# Interface edits in an antibody Fv against a GIY-YIG domain-containing protein

The target was a GIY-YIG domain-containing protein from Pseudomonadota.

Target sequence: MWHLYLLECKGGAYYAGITNNLDARFKAHLDGKGAKFTRANPPLKVLVSKQYANRSEASIAEAQLKRLPRSEKLAFFER

Starting Fv, numbered sequentially along each chain: VH: EVTLKESGPALVKPTQTLTLTCTFSGFSLSPTSGQAGWIRQPPGKALEWLANIYLIDYKYYNPSLKNRLTISKDTSKNQVVLTMTNMDPVDTATYYCARVFANSFGVWGQGTMVTVSS VL: DIQMTQSPSSLSASVGDRVTITCLASEDINSEVAWYQQKPGKAPKLLIYAASTLRSGVPSRFSGSGSGTDYTLTISSLQPEDFATYYCQQNLGIPYTFGGGTKVEIK

In silico complex, binder last:
Amino acid sequence: MWHLYLLECKGGAYYAGITNNLDARFKAHLDGKGAKFTRANPPLKVLVSKQYANRSEASIAEAQLKRLPRSEKLAFFER
Amino acid sequence: EVTLKESGPALVKPTQTLTLTCTFSGFSLSPTSGQAGWIRQPPGKALEWLANIYLIDYKYYNPSLKNRLTISKDTSKNQVVLTMTNMDPVDTATYYCARVFANSFGVWGQGTMVTVSS
Amino acid sequence: DIQMTQSPSSLSASVGDRVTITCLASEDINSEVAWYQQKPGKAPKLLIYAASTLRSGVPSRFSGSGSGTDYTLTISSLQPEDFATYYCQQNLGIPYTFGGGTKVEIK
């Protein structure tokens, strides 16, 4: 089970990622061990997430999400 | 189809603690699935946000309610629970639970009217 | 707290009219605004989120626009079923404040 997730970070910035363990990955972001962006922009919450059967499908979805402008990112999770 | 239903007392006395339950149908709550919130509306007045619970048990509360609120998720019962202490007649309102989508409220329960009076 | 000043507080219009409702935020909210419709005795219904994204199943006569502090809900051709109170809500920061509402009455 793989998750595509969007974090809300301080100041309202978004960060997108994939994981097979959402709790552990979010804690890694909180501890400054997740990504350069989230070290600079601390995460507040998992804003939205969507499940995928495997890593390959989640990775394709992540690439699609990252190409979208901010204004369209949330609608992606309704699909 | 996801539906939500609020349950709890219709009448509480001042100073009592209100406990409201929101039961999800058509959707299974888990630590990594389902975000919920509570909103109230005094008769004839505007909506007021109370609390949200996000994935992995992250919670946010309306600061104006001075720590009177507690929100929790009971995944074994597929419910979200709101507790509000020290009720006052000004807290008389219809209380709604809602499924949270990106800090907005995408699916609402029908609401439950709570009257606070002696 | 971010204040949402909604105007007008009420309006009357005829079927077919173009109706606009505005919300002014007390600070830049970066398009983090949602719009809800509430009919008498019913729960609110989400129409628009992220300022301009129409929720699936919502009629295309509803649209949202704006940026910064100024946001608008537009009904391009008012229908009898659009009699309701409309609320904006900012969701950039807690408390997630709602506007005071706009009651739309059909003549």

All structures and effects on binding reported here were computed, and none was measured experimentally.

1. Tryptophan in place of VH Tyr54 and glycine in place of VH Ile56, both in CDR-H2, were predicted to destabilize the complex severely. In the starting design, Tyr54 lay against target Lys45, and Ile56 against target Asp23 and Phe26. The mutant could not be placed reliably on the target. A bulkier ring, a missing side chain or both may have been responsible.

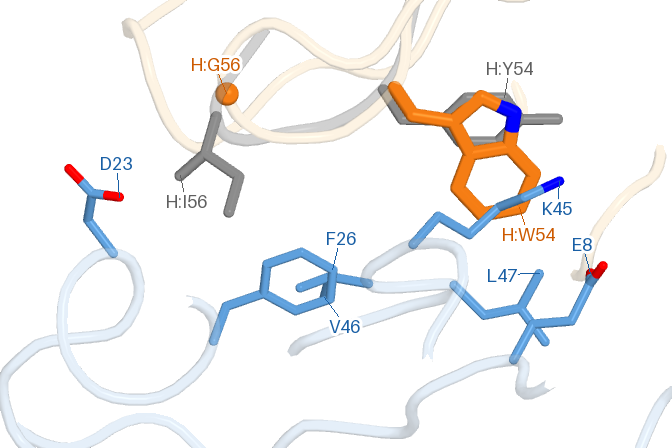
VH Trp54 and Gly56 laid onto the starting pose near target Asp23, Phe26 and Lys45, with old side chains gray, new ones orange and target residues blue. Here and below, any dashes link polar atoms that lie close in one sampled model; only those that persist from model to model count as bonds in the text.

2. Valine in place of VH Tyr60 (CDR-H2) and lysine in place of VL Arg55 (CDR-L2) left predicted binding about the same, so the starting design remained the incumbent. Valine gave up the hydrogen bond to the target Leu44 backbone and the packing against target Lys45, while lysine preserved the salt bridge to target Glu78. In possible compensation, VH Tyr58 traded target Phe26 for Lys45, and the VL Ser56 backbone hydrogen-bonded to Glu78.

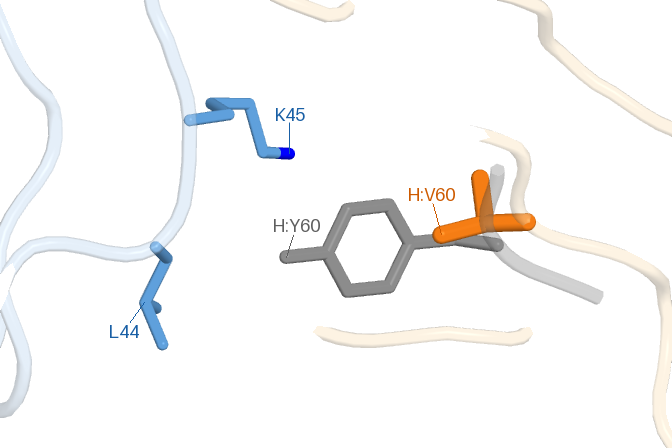
Valine in place of VH Tyr60, with target Leu44 and Lys45.

3. With tyrosine in place of VH Phe101 and aspartate in place of VH Asn103, both in CDR-H3, the mutant was predicted to bind far worse. Phe101 had nestled among target Val48, Leu74, Phe77 and Glu78, and Asn103 had hydrogen-bonded to target Glu8 and Lys45. No dependable pose emerged. A hydroxyl may suit the largely nonpolar site around Phe101 poorly, although neither edit was isolated.

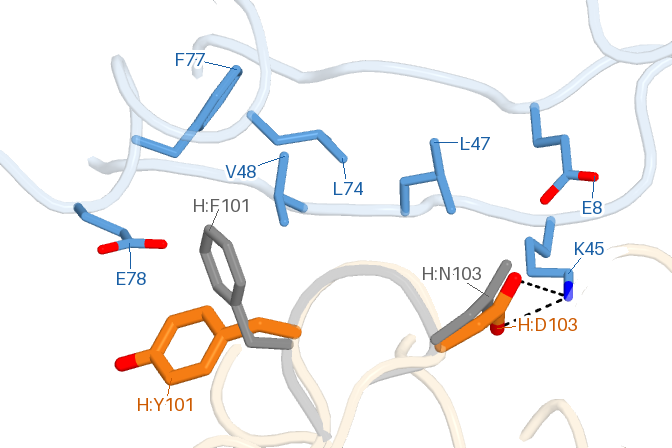
VH Tyr101 and Asp103, with target Glu8, Lys45, Val48 and Phe77.

4. Isoleucine in place of VH Phe101 and valine in place of VH Ala102 were expected to hurt greatly. Alanine had touched target Leu47 and Leu74, beside the phenylalanine's site. Both replacements were hydrophobic, yet the binding mode became uncertain, suggesting that this patch depended on shape as well.

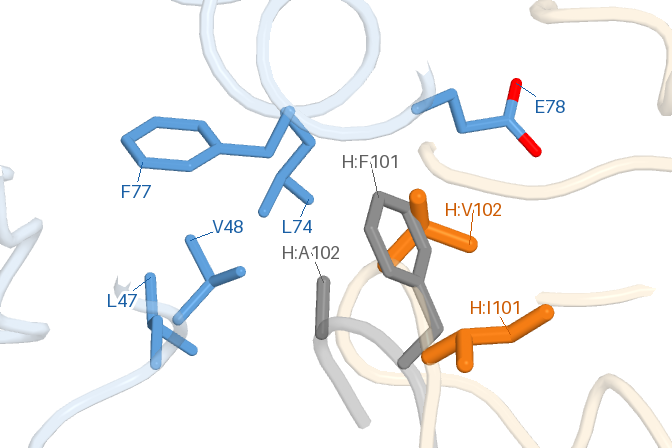
VH Ile101 and Val102, with target Leu47, Val48, Leu74 and Phe77.

5. With valine in place of VH Ile56 and lysine in place of VL Glu32 (CDR-L1), the modelled interface improved, and this mutant became the incumbent. The smaller valine still reached target Asp23 and Phe26. Lysine turned a salt bridge with target Arg70 into a close approach of like charges, and VH Phe101 lost touch with target Leu74. These contacts did not explain the gain.

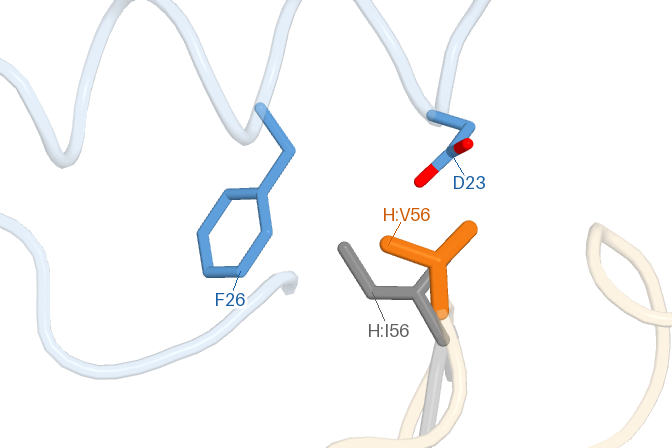
Valine in place of VH Ile56, with target Asp23 and Phe26.

6. Leucine in place of VH Gln35 (CDR-H1) and tyrosine in place of VH Phe101 were predicted to destabilize the complex strongly. Gln35, initially hydrogen-bonded to the backbone of target Val46 and Leu47, only grazed them in the incumbent, while Phe101 rested on target Val48, Phe77 and Glu78. As in mutant 3, the pose was unresolved, casting suspicion on the shared tyrosine.

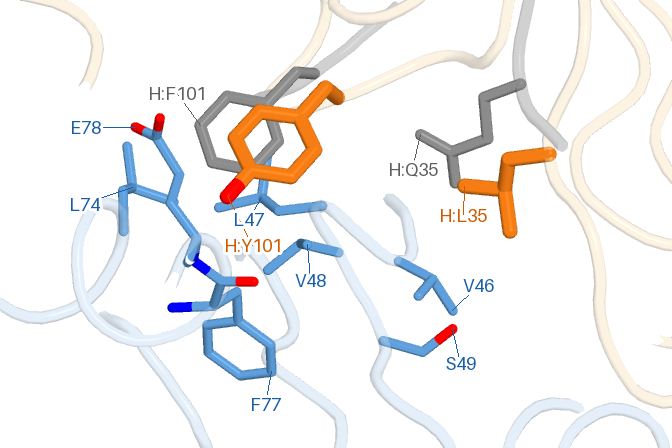
VH Leu35 and Tyr101, with target Val46, Leu47, Val48 and Phe77.

7. Threonine in place of VH Tyr54 and histidine in place of VL Arg55 gave a mutant predicted to bind much worse. Its contacts could not be assigned with confidence. In the incumbent, Tyr54 lay against target Lys45 whereas Arg55 only brushed target Glu78, so losing the aromatic ring was plausibly the greater cost.

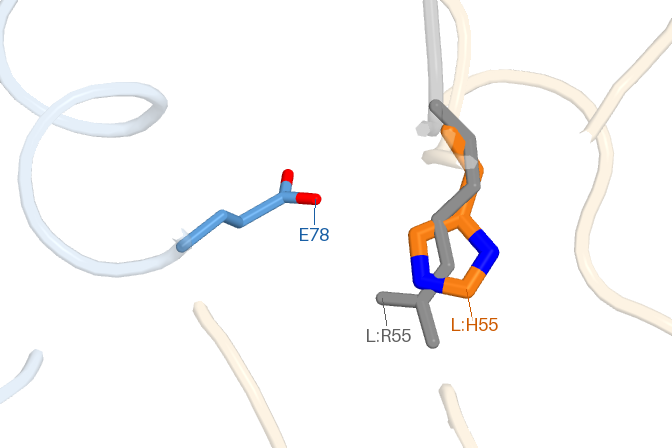
Histidine in place of VL Arg55, with target Glu78.

8. With leucine in place of VH Phe101 and histidine in place of VH Ala102, the modelled interface deteriorated sharply. No credible pose was found. Leucine may have covered target Val48, Phe77 and Glu78 less well than the flat ring, and histidine may have been too large or polar for alanine's spot against target Leu47 and Leu74.

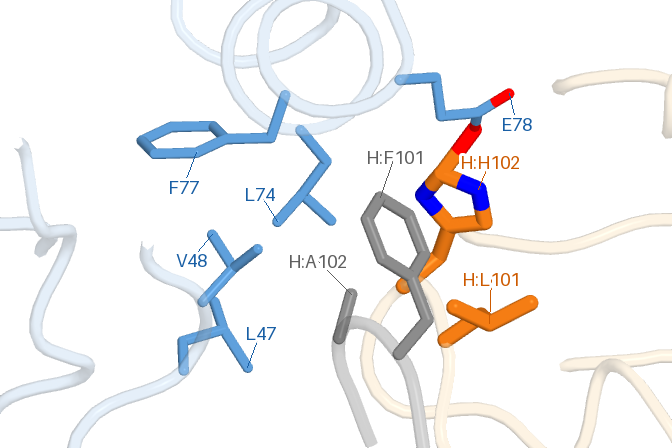
VH Leu101 and His102, with target Leu47, Val48, Leu74 and Phe77.

9. Isoleucine in place of both VH Thr32 (CDR-H1) and VL Ser56 (CDR-L2) was expected to hurt badly. Thr32 had leaned on target Leu22, and Ser56 had made glancing contact with target Glu78. Both edits exchanged a small hydroxyl-bearing residue for nonpolar bulk, but without a trustworthy pose the cause remained open.

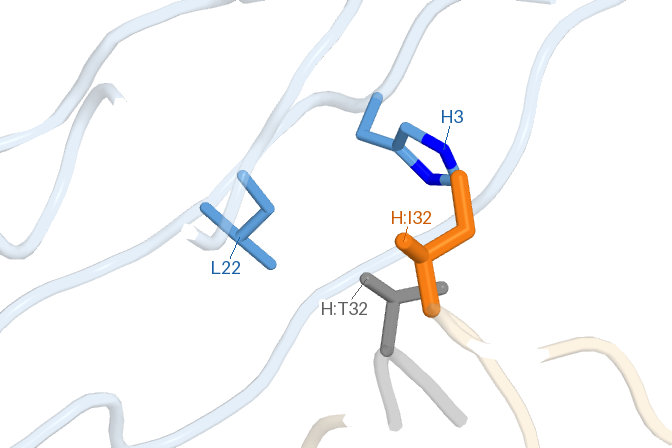
Isoleucine in place of VH Thr32, with target His3 and Leu22.

10. Serine in place of VH Leu55 (CDR-H2) and phenylalanine in place of VH Tyr60 were predicted to destabilize the complex greatly, leaving its geometry uncertain. Leu55 had covered target Leu22 and Val46, and Tyr60 had engaged the target Leu44 backbone and Lys45. Since mutant 2 had tolerated losing Tyr60, removal of leucine's hydrophobic surface seemed the likelier cause.

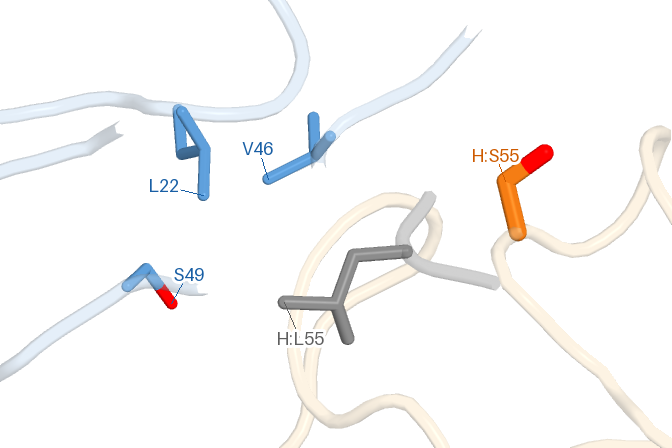
Serine in place of VH Leu55, with target Leu22, Val46 and Ser49.

11. The mutant with alanine in place of VH Gln35 and glutamate in place of VH Tyr60 was predicted to bind far worse. Alanine lost the light contact with target Val46 and Leu47. Glutamate formed a salt bridge with target Lys45 but gave up the hydrogen bond to the Leu44 backbone, and VH Tyr58 left target Phe26. The new charge pair apparently could not offset these losses.

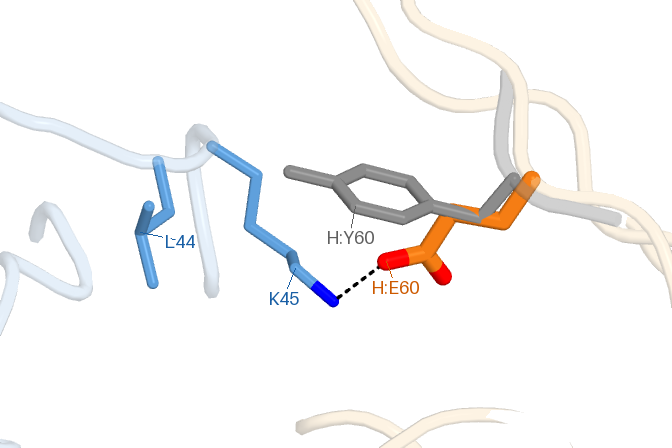
Glutamate in place of VH Tyr60, with target Leu44 and Lys45.

12. Phenylalanine in place of VH Tyr58 (CDR-H2) and asparagine in place of VL Tyr49 (framework) were expected to hurt. Phe58 kept target Phe26 and Leu30 and added Leu44. Tyr49 had lain against target Leu74 and Glu78, hydrogen-bonding to the latter, whereas asparagine merely skimmed Leu74. That loss probably outweighed the gains, which included VH Phe101 touching Leu74 again and VL Lys32 hydrogen-bonding to target Tyr14.

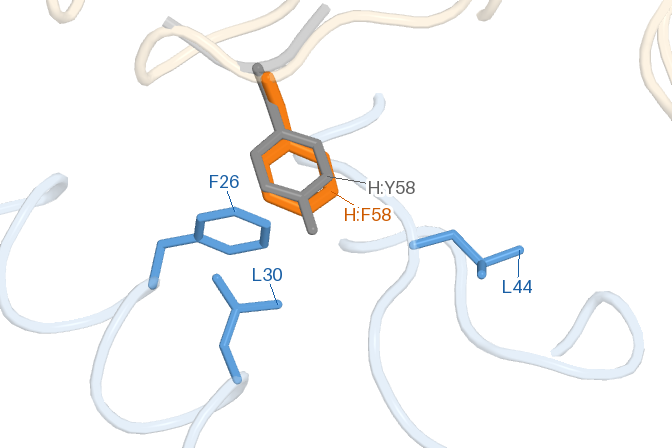
Phenylalanine in place of VH Tyr58, with target Phe26, Leu30 and Leu44.

13. With glutamate in place of VH Tyr60 and methionine in place of VL Ala50 (CDR-L2), the modelled interface deteriorated. Glutamate again exchanged the target Leu44 hydrogen bond for a salt bridge to Lys45. Methionine, like alanine, only brushed target Leu74, adding a faint contact with Tyr14. VH Tyr54 and Tyr58 gained interactions with Lys45, but Tyr58 lost target Phe26 and VH Ala102 lost target Leu47. The decline was milder than in mutant 11, hinting that Ala35 had contributed there.

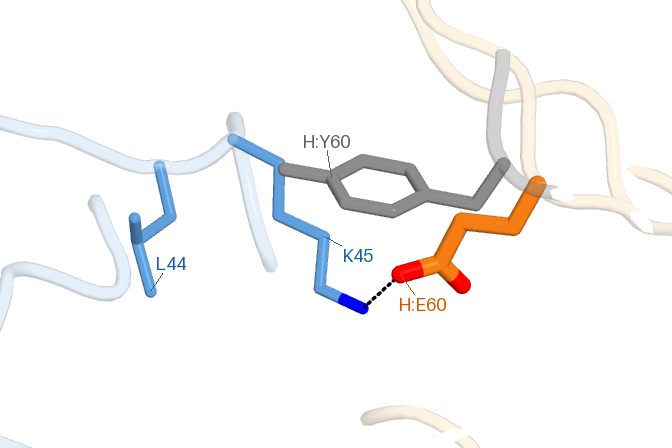
Glutamate in place of VH Tyr60, beside target Leu44 and Lys45.

14. Valine in place of VH Ala102 and histidine in place of VL Tyr96 (CDR-L3) left the modelled interface about as favorable as before, and neither was kept. Valine retained alanine's contacts with target Leu47 and Leu74, while histidine lost tyrosine's hydrogen bond to target Lys45. The tolerance of Val102 here suggested that Ile101 had been the main liability in mutant 4.

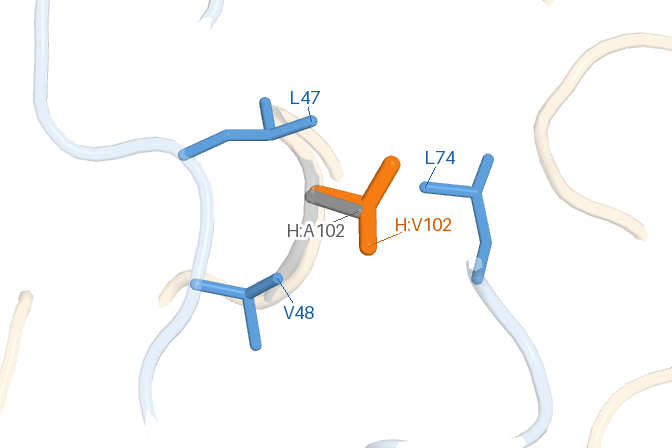
Valine in place of VH Ala102, with target Leu47, Val48 and Leu74.

15. Asparagine in place of VH Thr32 and aspartate in place of VH Tyr54 were predicted to destabilize the complex severely. The original residues had rested on target Leu22 and Lys45, respectively, and the mutant had no convincing pose. Aspartate could in principle attract Lys45, but the result, like those of mutants 1 and 7, was consistent with a need for tyrosine's shape.

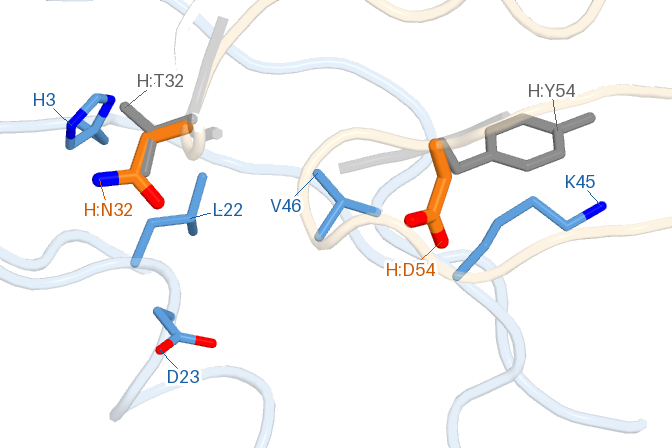
VH Asn32 and Asp54 laid onto the incumbent's pose, with target Leu22, Asp23 and Lys45.

16. Glutamine in place of VH Tyr58 and aspartate in place of VH Asn103 were predicted to stabilize the complex, and both entered the incumbent. Gln58 kept target Phe26, released Leu30 and hydrogen-bonded to the Leu44 backbone. Asn103 had hydrogen-bonded to target Glu8 and Lys45; aspartate formed a salt bridge with Lys45 and stayed against Leu47, but lay near the like-charged Glu8. VL Lys32 left target Arg70 to pair with Glu8, possibly easing both repulsions. VH Tyr60 and Ala102 lost their packing against target Lys45 and Leu47, respectively. Neither edit could be credited alone, though the result further implicated Tyr101 in mutant 3.

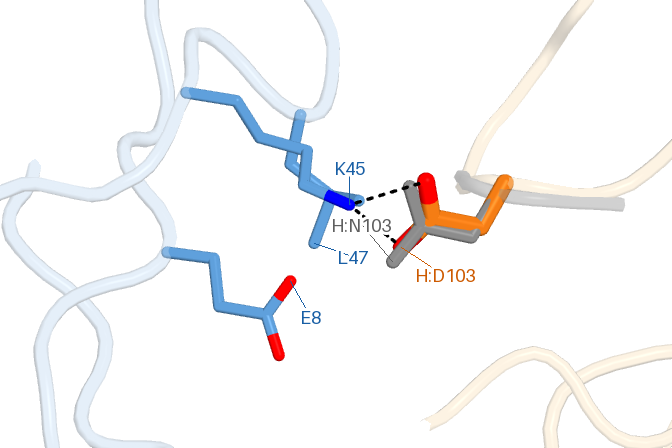
Aspartate in place of VH Asn103, with target Glu8, Lys45 and Leu47.

17. With alanine in place of VH Gln35 and asparagine in place of VH Tyr54, the modelled interface deteriorated greatly. Ala35 no longer grazed target Val46 and Leu47, and Asn54 did not hold target Lys45. The Fv shifted, VH Gln58 left target Phe26, and both Gln58 and VH Tyr60 lost their hydrogen bonds to target Leu44. One or both replaced residues may therefore have helped position CDR-H2.

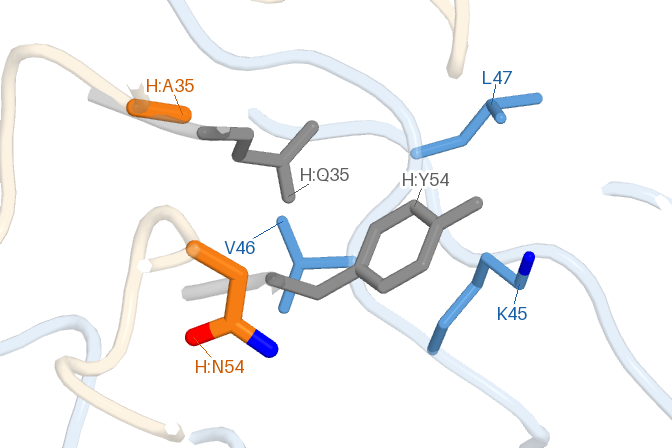
VH Ala35 and Asn54, with target Lys45, Val46 and Leu47.

18. Isoleucine in place of VH Val56 and leucine in place of VH Phe101 gave a mutant predicted to bind far worse. Isoleucine kept target Asp23 but exchanged Phe26 for Leu22. Leucine made no lasting contact where the ring had met target Val48, Phe77 and Glu78, and nearby VH Asp103 lost its salt bridge to target Lys45 and its contact with Leu47. New interactions, including those of VH Tyr54 and Tyr60 with Lys45, did not compensate. Because the starting design had accommodated Ile56, Leu101 was the likelier cause.

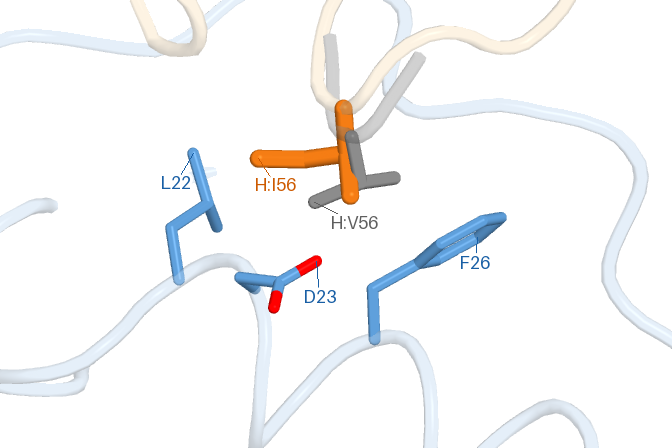
Isoleucine in place of VH Val56, with target Leu22, Asp23 and Phe26.

Mutant 16 was the best design overall and was predicted to bind far better than the starting Fv, with moderate confidence in its modelled interface. It carried VH Val56, Gln58 and Asp103, together with VL Lys32.

Final sequence: VH: EVTLKESGPALVKPTQTLTLTCTFSGFSLSPTSGQAGWIRQPPGKALEWLANIYLVDQKYYNPSLKNRLTISKDTSKNQVVLTMTNMDPVDTATYYCARVFADSFGVWGQGTMVTVSS VL: DIQMTQSPSSLSASVGDRVTITCLASEDINSKVAWYQQKPGKAPKLLIYAASTLRSGVPSRFSGSGSGTDYTLTISSLQPEDFATYYCQQNLGIPYTFGGGTKVEIK

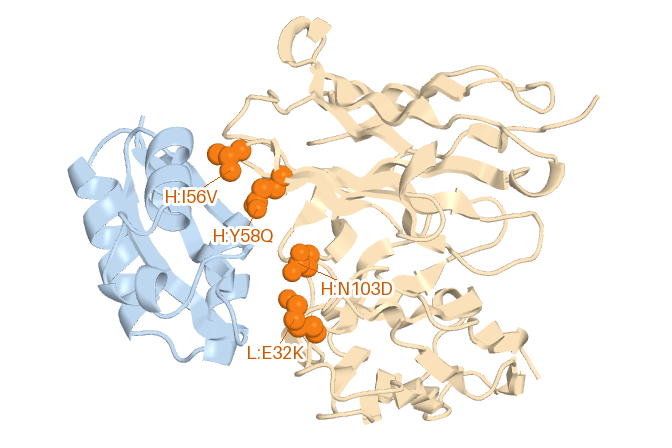
The final complex, with the target pale blue, the binder pale orange and side chains that differ from the start as orange spheres.

Against this target, the predictions favored phenylalanine at VH 101, on target Val48, Phe77 and Glu78, and tyrosine at VH 54, on target Lys45. Every mutant that replaced either fared far worse, although each carried a second edit. They also appeared to favor a small nonpolar residue at VH 102 against target Leu74, aliphatic side chains at VH 55 and 56 over target Val46 and Phe26, and tyrosine at VL 49 against target Leu74 and Glu78.

The favored polar arrangement combined hydrogen-bonding side chains at VH 58 and 60 facing the target Leu44 backbone, aspartate at VH 103 paired with target Lys45, lysine at VL 32 paired with target Glu8, and a positive residue at VL 55 near target Glu78. Complementary charge alone did not appear sufficient, since mutants with an acid at VH 54 or 60, also near Lys45, were predicted to bind worse. On the evidence of paired edits, the predictions also argued against nonpolar replacements for VH Gln35 and against adding hydrophobic bulk at VH 32 and VL 56 together.